Interviewer: The starting design is a nanobody of 125 residues: QVQLQESGGGLVQPGGSLRLSCAASGFTSSIKMYGWFRQAPGKEREFVAASFARISLGNYADSVKGRFTISTDNAKNTVYLQMNSLNSGDTAVYYCAAQVTPSKTMDTEEAYDYWGQGTQVTVSS

Its target is GTP pyrophosphokinase from Eubacteriales, possibly a single domain of it: MLEKAIEIAVEAHRGQIDKAGKEYILHPMRVMLRGRNDTEMIVGILHDVVEDTPITIDMLRLEGFSEDILTAIECVTKRRGESYGTFIDRVLTNPLATQVKLYDMEDNMNRDRIPYPTPKDEARFRKYEKYHKVILQQLKEYQKAGLI

A model of the two together, with the target as the first chain:
């Protein structure tokens, strides 16, 4: 399933570029490589395909991805009109989604990829710093409970 | 810069099958997705199915799910629509479409930059 997930993500993101002018697929690849097992890697490589491409959860289900993976992907997909705080609250309900969101957020917080940040970029980094602490605290609680 | 030619349309009996083909030519390496749309007399053109050009990962209109299968042969720059269990509601002109400019959707006409001339499919009553 991991090789299939990589193939899907590459084709889904083909032609997309990031703010630094690089192929967007490099971001989900870096998130995937943080994964500690195949499940985290699959969610990592696929985490933006529903948000940023025409691919749907139902399409992924038909490809044979497990419901645990699909639920985590859905949790990390921000909905239209949803506040960022509400979005993070939903992510935090799922241990797998929470772990992958940590990897995602740490990649997004890498200022080295944006050499001349705008005021909008700076506001986004401050938001990430706030919620990074929230995510780390929730992961500590999950580790205490034996869920990760 | 991309040309699309449909083929394989025709007359079939209810419950029958047809396979449509669409051959792409020109600047085909830029094609990200293929789509199939159809237009019945007096109706607006509607989405049928779409797939990525380099992998056969398909999306379908509810009315054709389980009966139609989209597939691609990227080496031949060709997309197919296998239509099974045809009924009179499938009678239409079928159009092939190609997306070059990335879009957030695959089921809207606006997602596609190039269109074929269409092929008639008629399911006899």

How does the nanobody sit?

Designer: Every structure and change in binding described here is computed, not measured. Numbering runs sequentially along each chain, without an antibody scheme. The binder's CDR2 loop lays F52, R54, I55, L57 and N59 across a largely helical patch that includes target I8, E11, A12, I55 and M59. Both chains happen to have an I55. CDR1 hydrogen-bonds to target A12 and R14, while M106 in CDR3 reaches target P54 and M59.

Interviewer: Start with that methionine on target P54 and M59. Explain what M106F does to binding.

Designer: It impairs predicted binding. The phenylalanine keeps target P54 but trades M59 for T56. Binder M33 also gains contact with target P54, and binder N59 a hydrogen bond to target T56. The flexible methionine probably spans P54 and M59 better than a rigid ring.

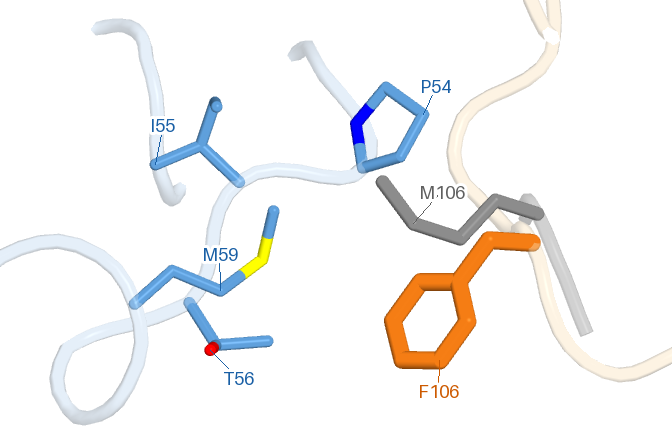
M106F beside target P54, T56 and M59, with the old side chain gray, the new one orange and target residues blue. Throughout, dashed lines are the polar contacts of just the one model drawn; the text counts only contacts that most of the models share.

Interviewer: In CDR1, K32 hydrogen-bonds to the target backbone at A12 and R14. Does K32H cost us anything?

Designer: No cost; predicted binding holds, though without a gain the mutation is not kept. The histidine loses those bonds and only grazes target E11, which suggests they contribute little.

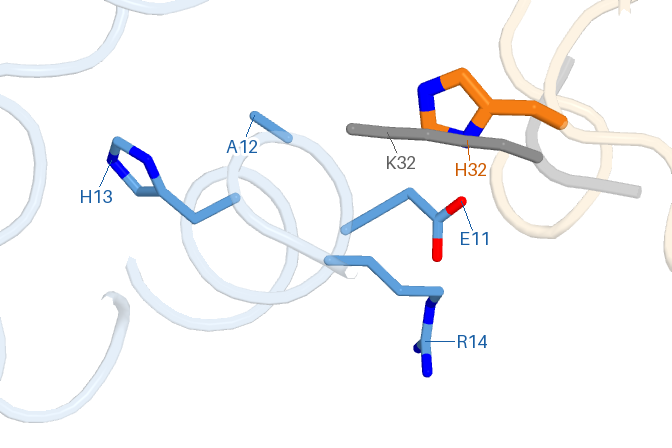
K32H with target E11, A12, H13 and R14.

Interviewer: Binder I55, in CDR2, rests on target I8 and E11. Does binding get worse or better with I55V?

Designer: Most likely neither, by the predictions, so isoleucine stays. Valine keeps both contacts, apparently managing with one carbon fewer. Elsewhere, binder Y60 picks up target L62, and binder R54 stops packing against target R14.

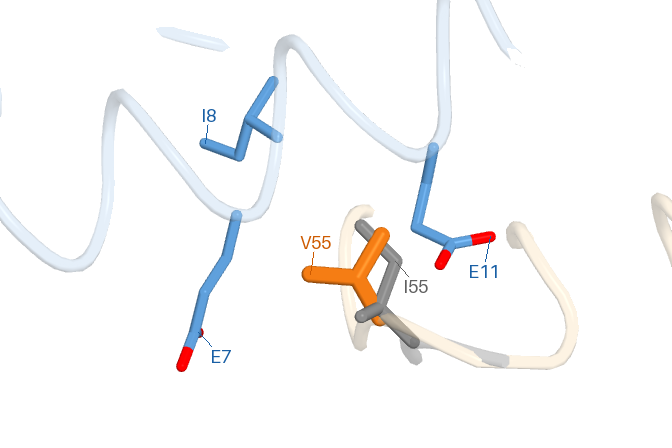
Binder I55V next to target E7, I8 and E11.

Interviewer: One variant combines K32L, P102H and T105S. K32 has those backbone bonds, while P102 and T105, in CDR3, just brush target R14 and P54 respectively. Is this likely to be harmful?

Designer: Yes, it is predicted to be harmful. L32 lies against target R14, H102 contacts and hydrogen-bonds to target Q16, and S105 still skims target P54. The new bond does not deliver a net gain, but no single mutation can be blamed.

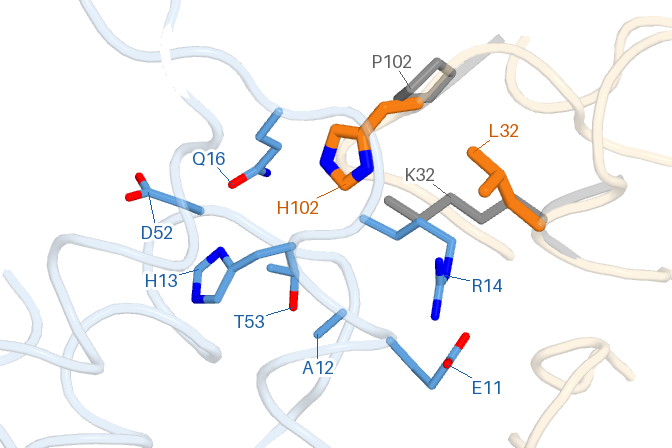
K32L and P102H near target A12, R14 and Q16.

Interviewer: F52, in CDR2, sits against target E11, A12 and I55. Is F52N deleterious?

Designer: Yes, severely so in the prediction, and the nanobody can no longer be placed reliably. A small polar amide presumably cannot cover the nonpolar surface of target A12 and I55, which points to the ring as an anchor.

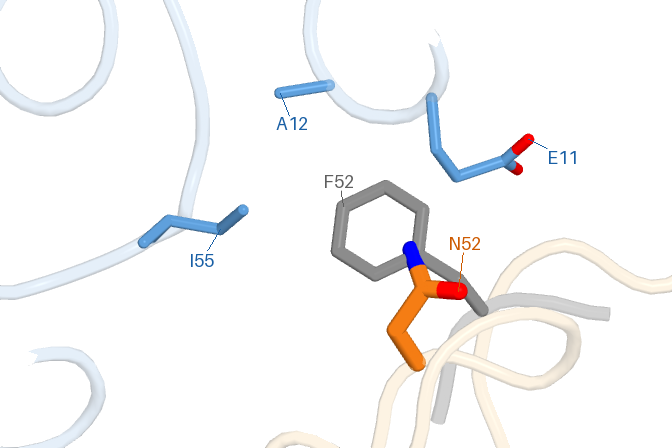
F52N with target E11, A12 and I55.

Interviewer: S103, in CDR3, hardly reaches target P54. What does S103V do?

Designer: It leaves predicted binding about unchanged and is set aside. Valine is just as peripheral to target P54, so its extra nonpolar surface probably goes unused. Binder K104 gains a hydrogen bond to the backbone of target E51, without evident benefit.

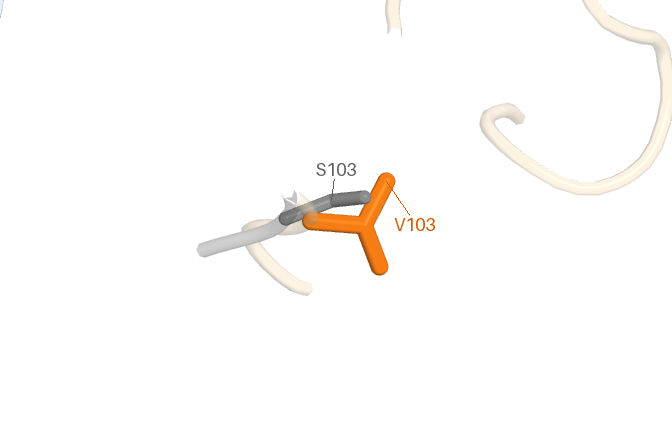
S103V, with no target residue close enough to be drawn.

Interviewer: In the parent sequence, K104 skirts the target from E51 to P54. Does K104L cost any binding?

Designer: No, modelled binding holds about level, and lysine stays. Leucine settles against target D52 and T53, but these polar residues may offer a hydrophobic side chain little reward.

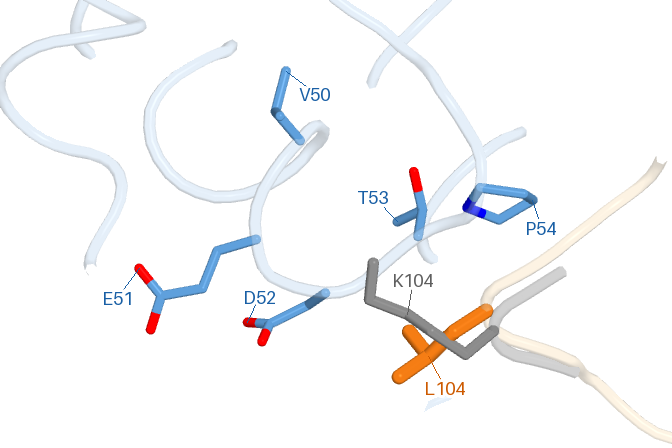
K104L beside the target stretch from V50 to P54.

Interviewer: Take I31K, R54K and L57E together. Binder I31 has a backbone hydrogen bond to target R14, R54 lies on target E11 and R14, and L57 meets target I8, I55, M59 and E63. Worse or better?

Designer: Much worse, the predictions say, with no dependable pose. Glutamate at 57 would put a negative charge among hydrophobic residues and beside target E63. That is a plausible cause, although either lysine could contribute.

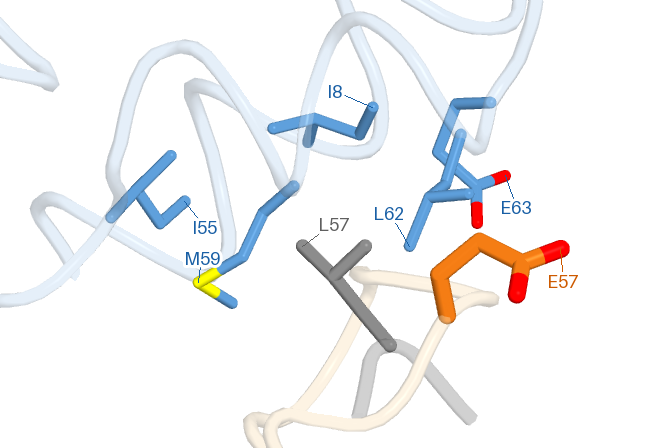
L57E laid onto the parent's pose, among target I8, I55, M59, L62 and E63.

Interviewer: In CDR3, V100 and T101 have no steady target contact, while M106 spans target P54 and M59. Is combining V100D, T101R and M106K likely to be harmful?

Designer: Yes, binding is expected to weaken. D100 and R101 still make no lasting contact, and K106 keeps target P54 but loses M59. Binder M33 gains target P54, and binder K104 packs and hydrogen-bonds at target E51. Losing M59 echoes M106F and may matter, but this variant does not isolate it.

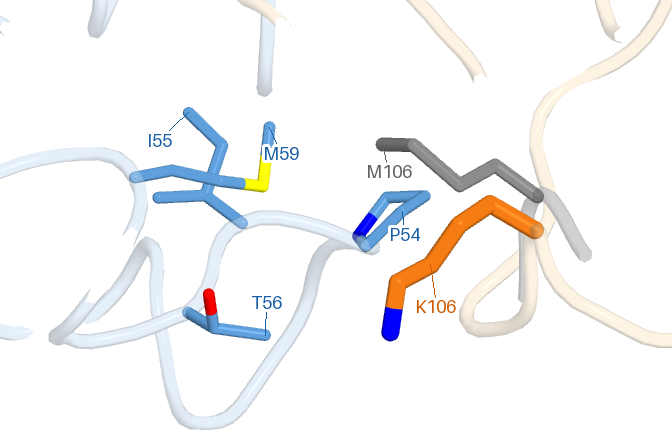
M106K with target P54, I55, T56 and M59.

Interviewer: Now I55K, K104R and M106F. Binder I55 contacts target I8 and E11, K104 grazes target E51 to P54, and M106 rests on target P54 and M59. Is the combination deleterious?

Designer: Yes, the computed loss is large, and there is no trustworthy pose to read contacts from. M106F is already unfavorable alone, and a charged lysine near target I8 may add to the damage.

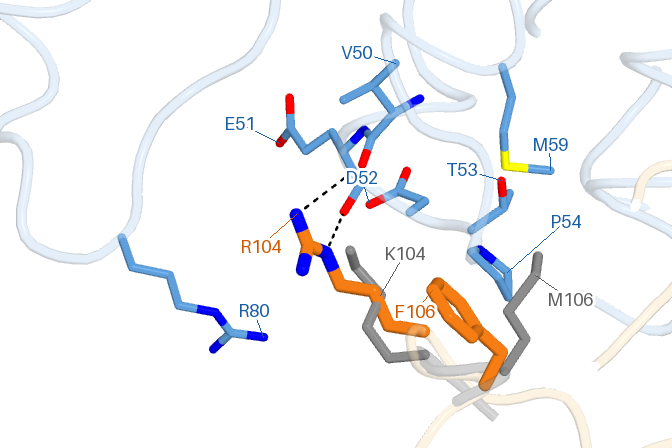
K104R and M106F near target E51, D52, P54 and M59.

Interviewer: Return to L57 in CDR2, against target I8, I55, M59 and E63. Explain what L57T does.

Designer: It impairs modelled binding. Threonine retains only target E63 and loses all three hydrophobic partners. It seems too short and polar to fill this site.

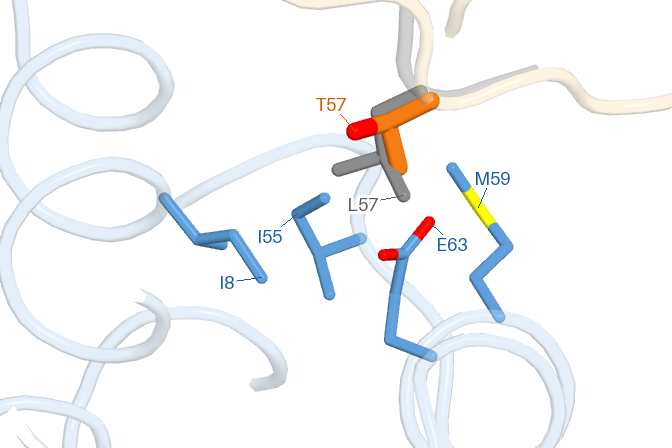
L57T among target I8, I55, M59 and E63.

Interviewer: Binder R54 lies along target E11 and R14, close to the latter's positive charge. Does R54S cost us anything?

Designer: Yes, some predicted binding is lost. Serine hydrogen-bonds to target E11, but the arginine's packing disappears, and binder F52 loses E11 too. The long side chain's coverage apparently outweighs any repulsion between the arginines.

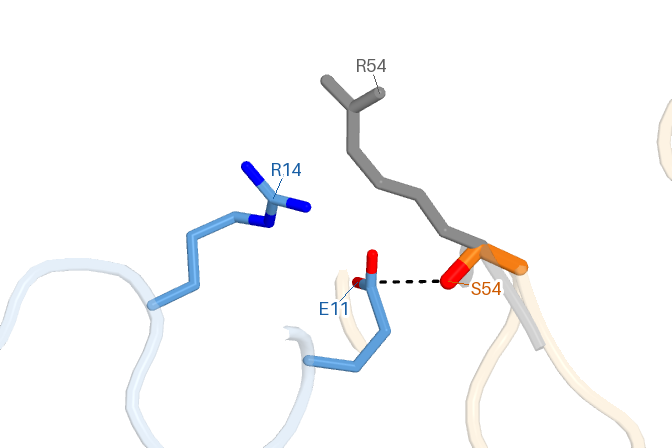
R54S with target E11 and R14.

Interviewer: The parent sequence is still the starting design. Consider K32L, S103G and Y112F. K32 bonds to the target backbone, S103 brushes target P54, and Y112, in CDR3, has no stable contact. Does binding get worse or better?

Designer: Better, most likely, and on that prediction this becomes the parent sequence. L32 rests on target R14, G103 skims target D52 to P54, and F112 remains without a steady partner. Binder M33 gains target P54. Leucine may suit the arginine's hydrocarbon stem, and glycine may relax CDR3. However, K32L also appears in a losing variant, so the credit belongs to the set.

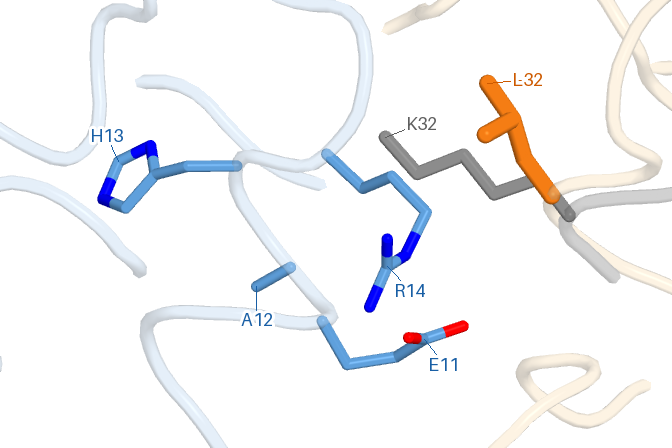
K32L beside target E11, A12, H13 and R14.

Interviewer: From there, take L32F, G103Y and T105P. L32 is on target R14, while G103 and T105 lightly touch the region around target P54. Is this likely to be harmful?

Designer: Yes, very harmful in the prediction, with no reliable placement. Two bulky rings could crowd the interface, and removing glycine while adding proline could distort CDR3. These effects cannot be separated here.

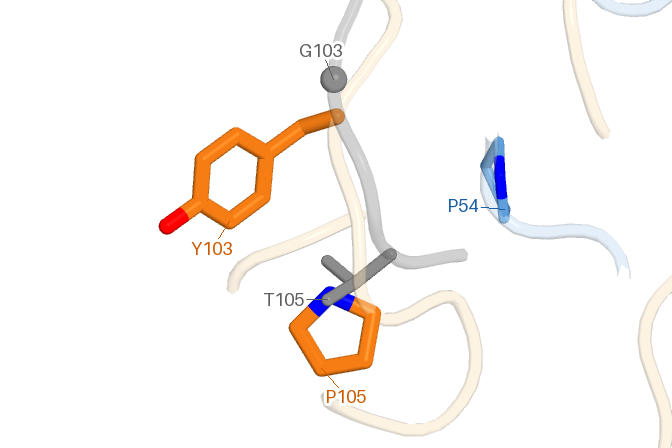
G103Y and T105P near target P54.

Interviewer: M33, in CDR1, now presses against target P54. Is M33L deleterious?

Designer: No, it is predicted to be advantageous, and it joins the parent sequence. Leucine makes only a glancing contact with target P54, so the contacts do not explain the gain.

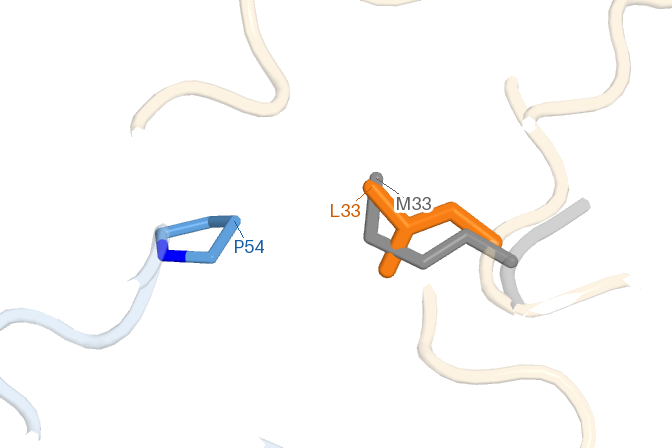
M33L beside target P54.

Interviewer: Binder L57 still meets target I8, I55, M59 and E63. What does L57I do?

Designer: It enhances computed binding and is carried forward. Isoleucine keeps all four partners. Binder F52 gains target P54 and binder P102 gains target Q16, while binder I55 loses target I8. Threonine also branches near the backbone, so the benefit probably needs that shape together with enough hydrophobic bulk.

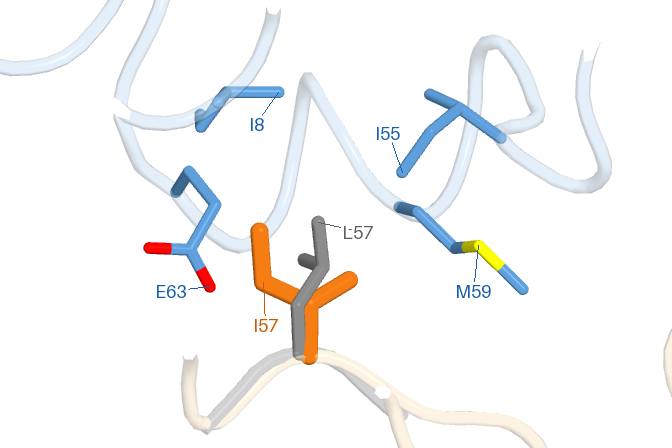
L57I among target I8, I55, M59 and E63.

Interviewer: T105, in CDR3, only grazes target P54. Does T105I cost us anything?

Designer: Yes, a great deal of predicted binding, so threonine stays. Isoleucine touches target P54 just as lightly, and binder R54 gains a backbone hydrogen bond to target E11. Nothing in these contacts accounts for the loss.

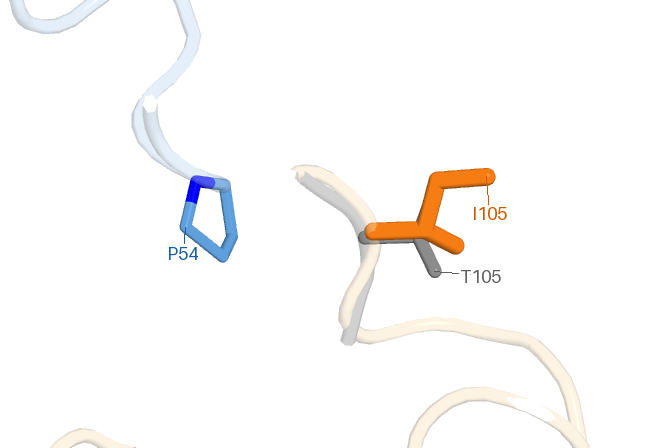
T105I near target P54.

Interviewer: Which design comes out best overall?

Designer: The one carrying K32L, M33L, L57I, S103G and Y112F. It is predicted to bind far better than the start, with a confidently modelled interface. Its sequence is: QVQLQESGGGLVQPGGSLRLSCAASGFTSSILLYGWFRQAPGKEREFVAASFARISIGNYADSVKGRFTISTDNAKNTVYLQMNSLNSGDTAVYYCAAQVTPGKTMDTEEAFDYWGQGTQVTVSS

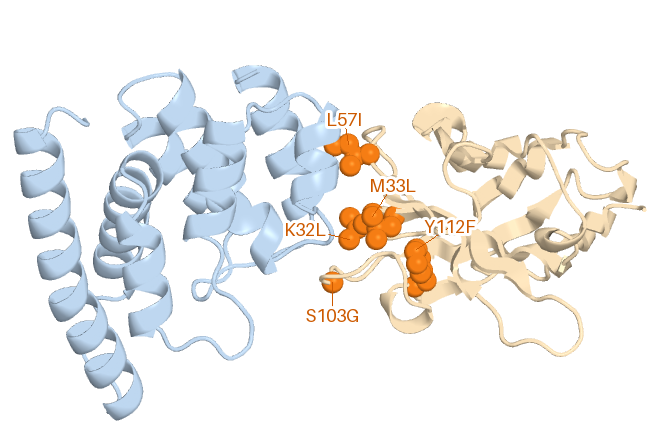
The whole final complex, with the target pale blue, the binder pale orange and side chains that differ from the start as orange spheres.

Interviewer: What does this target want from a binder?

Designer: The predictions favor a hydrophobic center in CDR2: phenylalanine at 52 over target A12, P54 and I55, and isoleucine at 57 against target I8, I55, M59 and E63. Beside these, they favor a long arginine at 54 along target E11 and R14, isoleucine or valine at 55, and a flexible methionine at 106 bridging target P54 and M59. Leucine is preferred at 33, and leucine at 32 works in company with G103 and F112.

They disfavor small polar residues at binder positions 52, 54 and 57, replacements at 106 that let go of target M59, and isoleucine at 105, despite its peripheral position. Extra hydrogen bonds do not reliably help, so preserving nonpolar packing appears the better priority.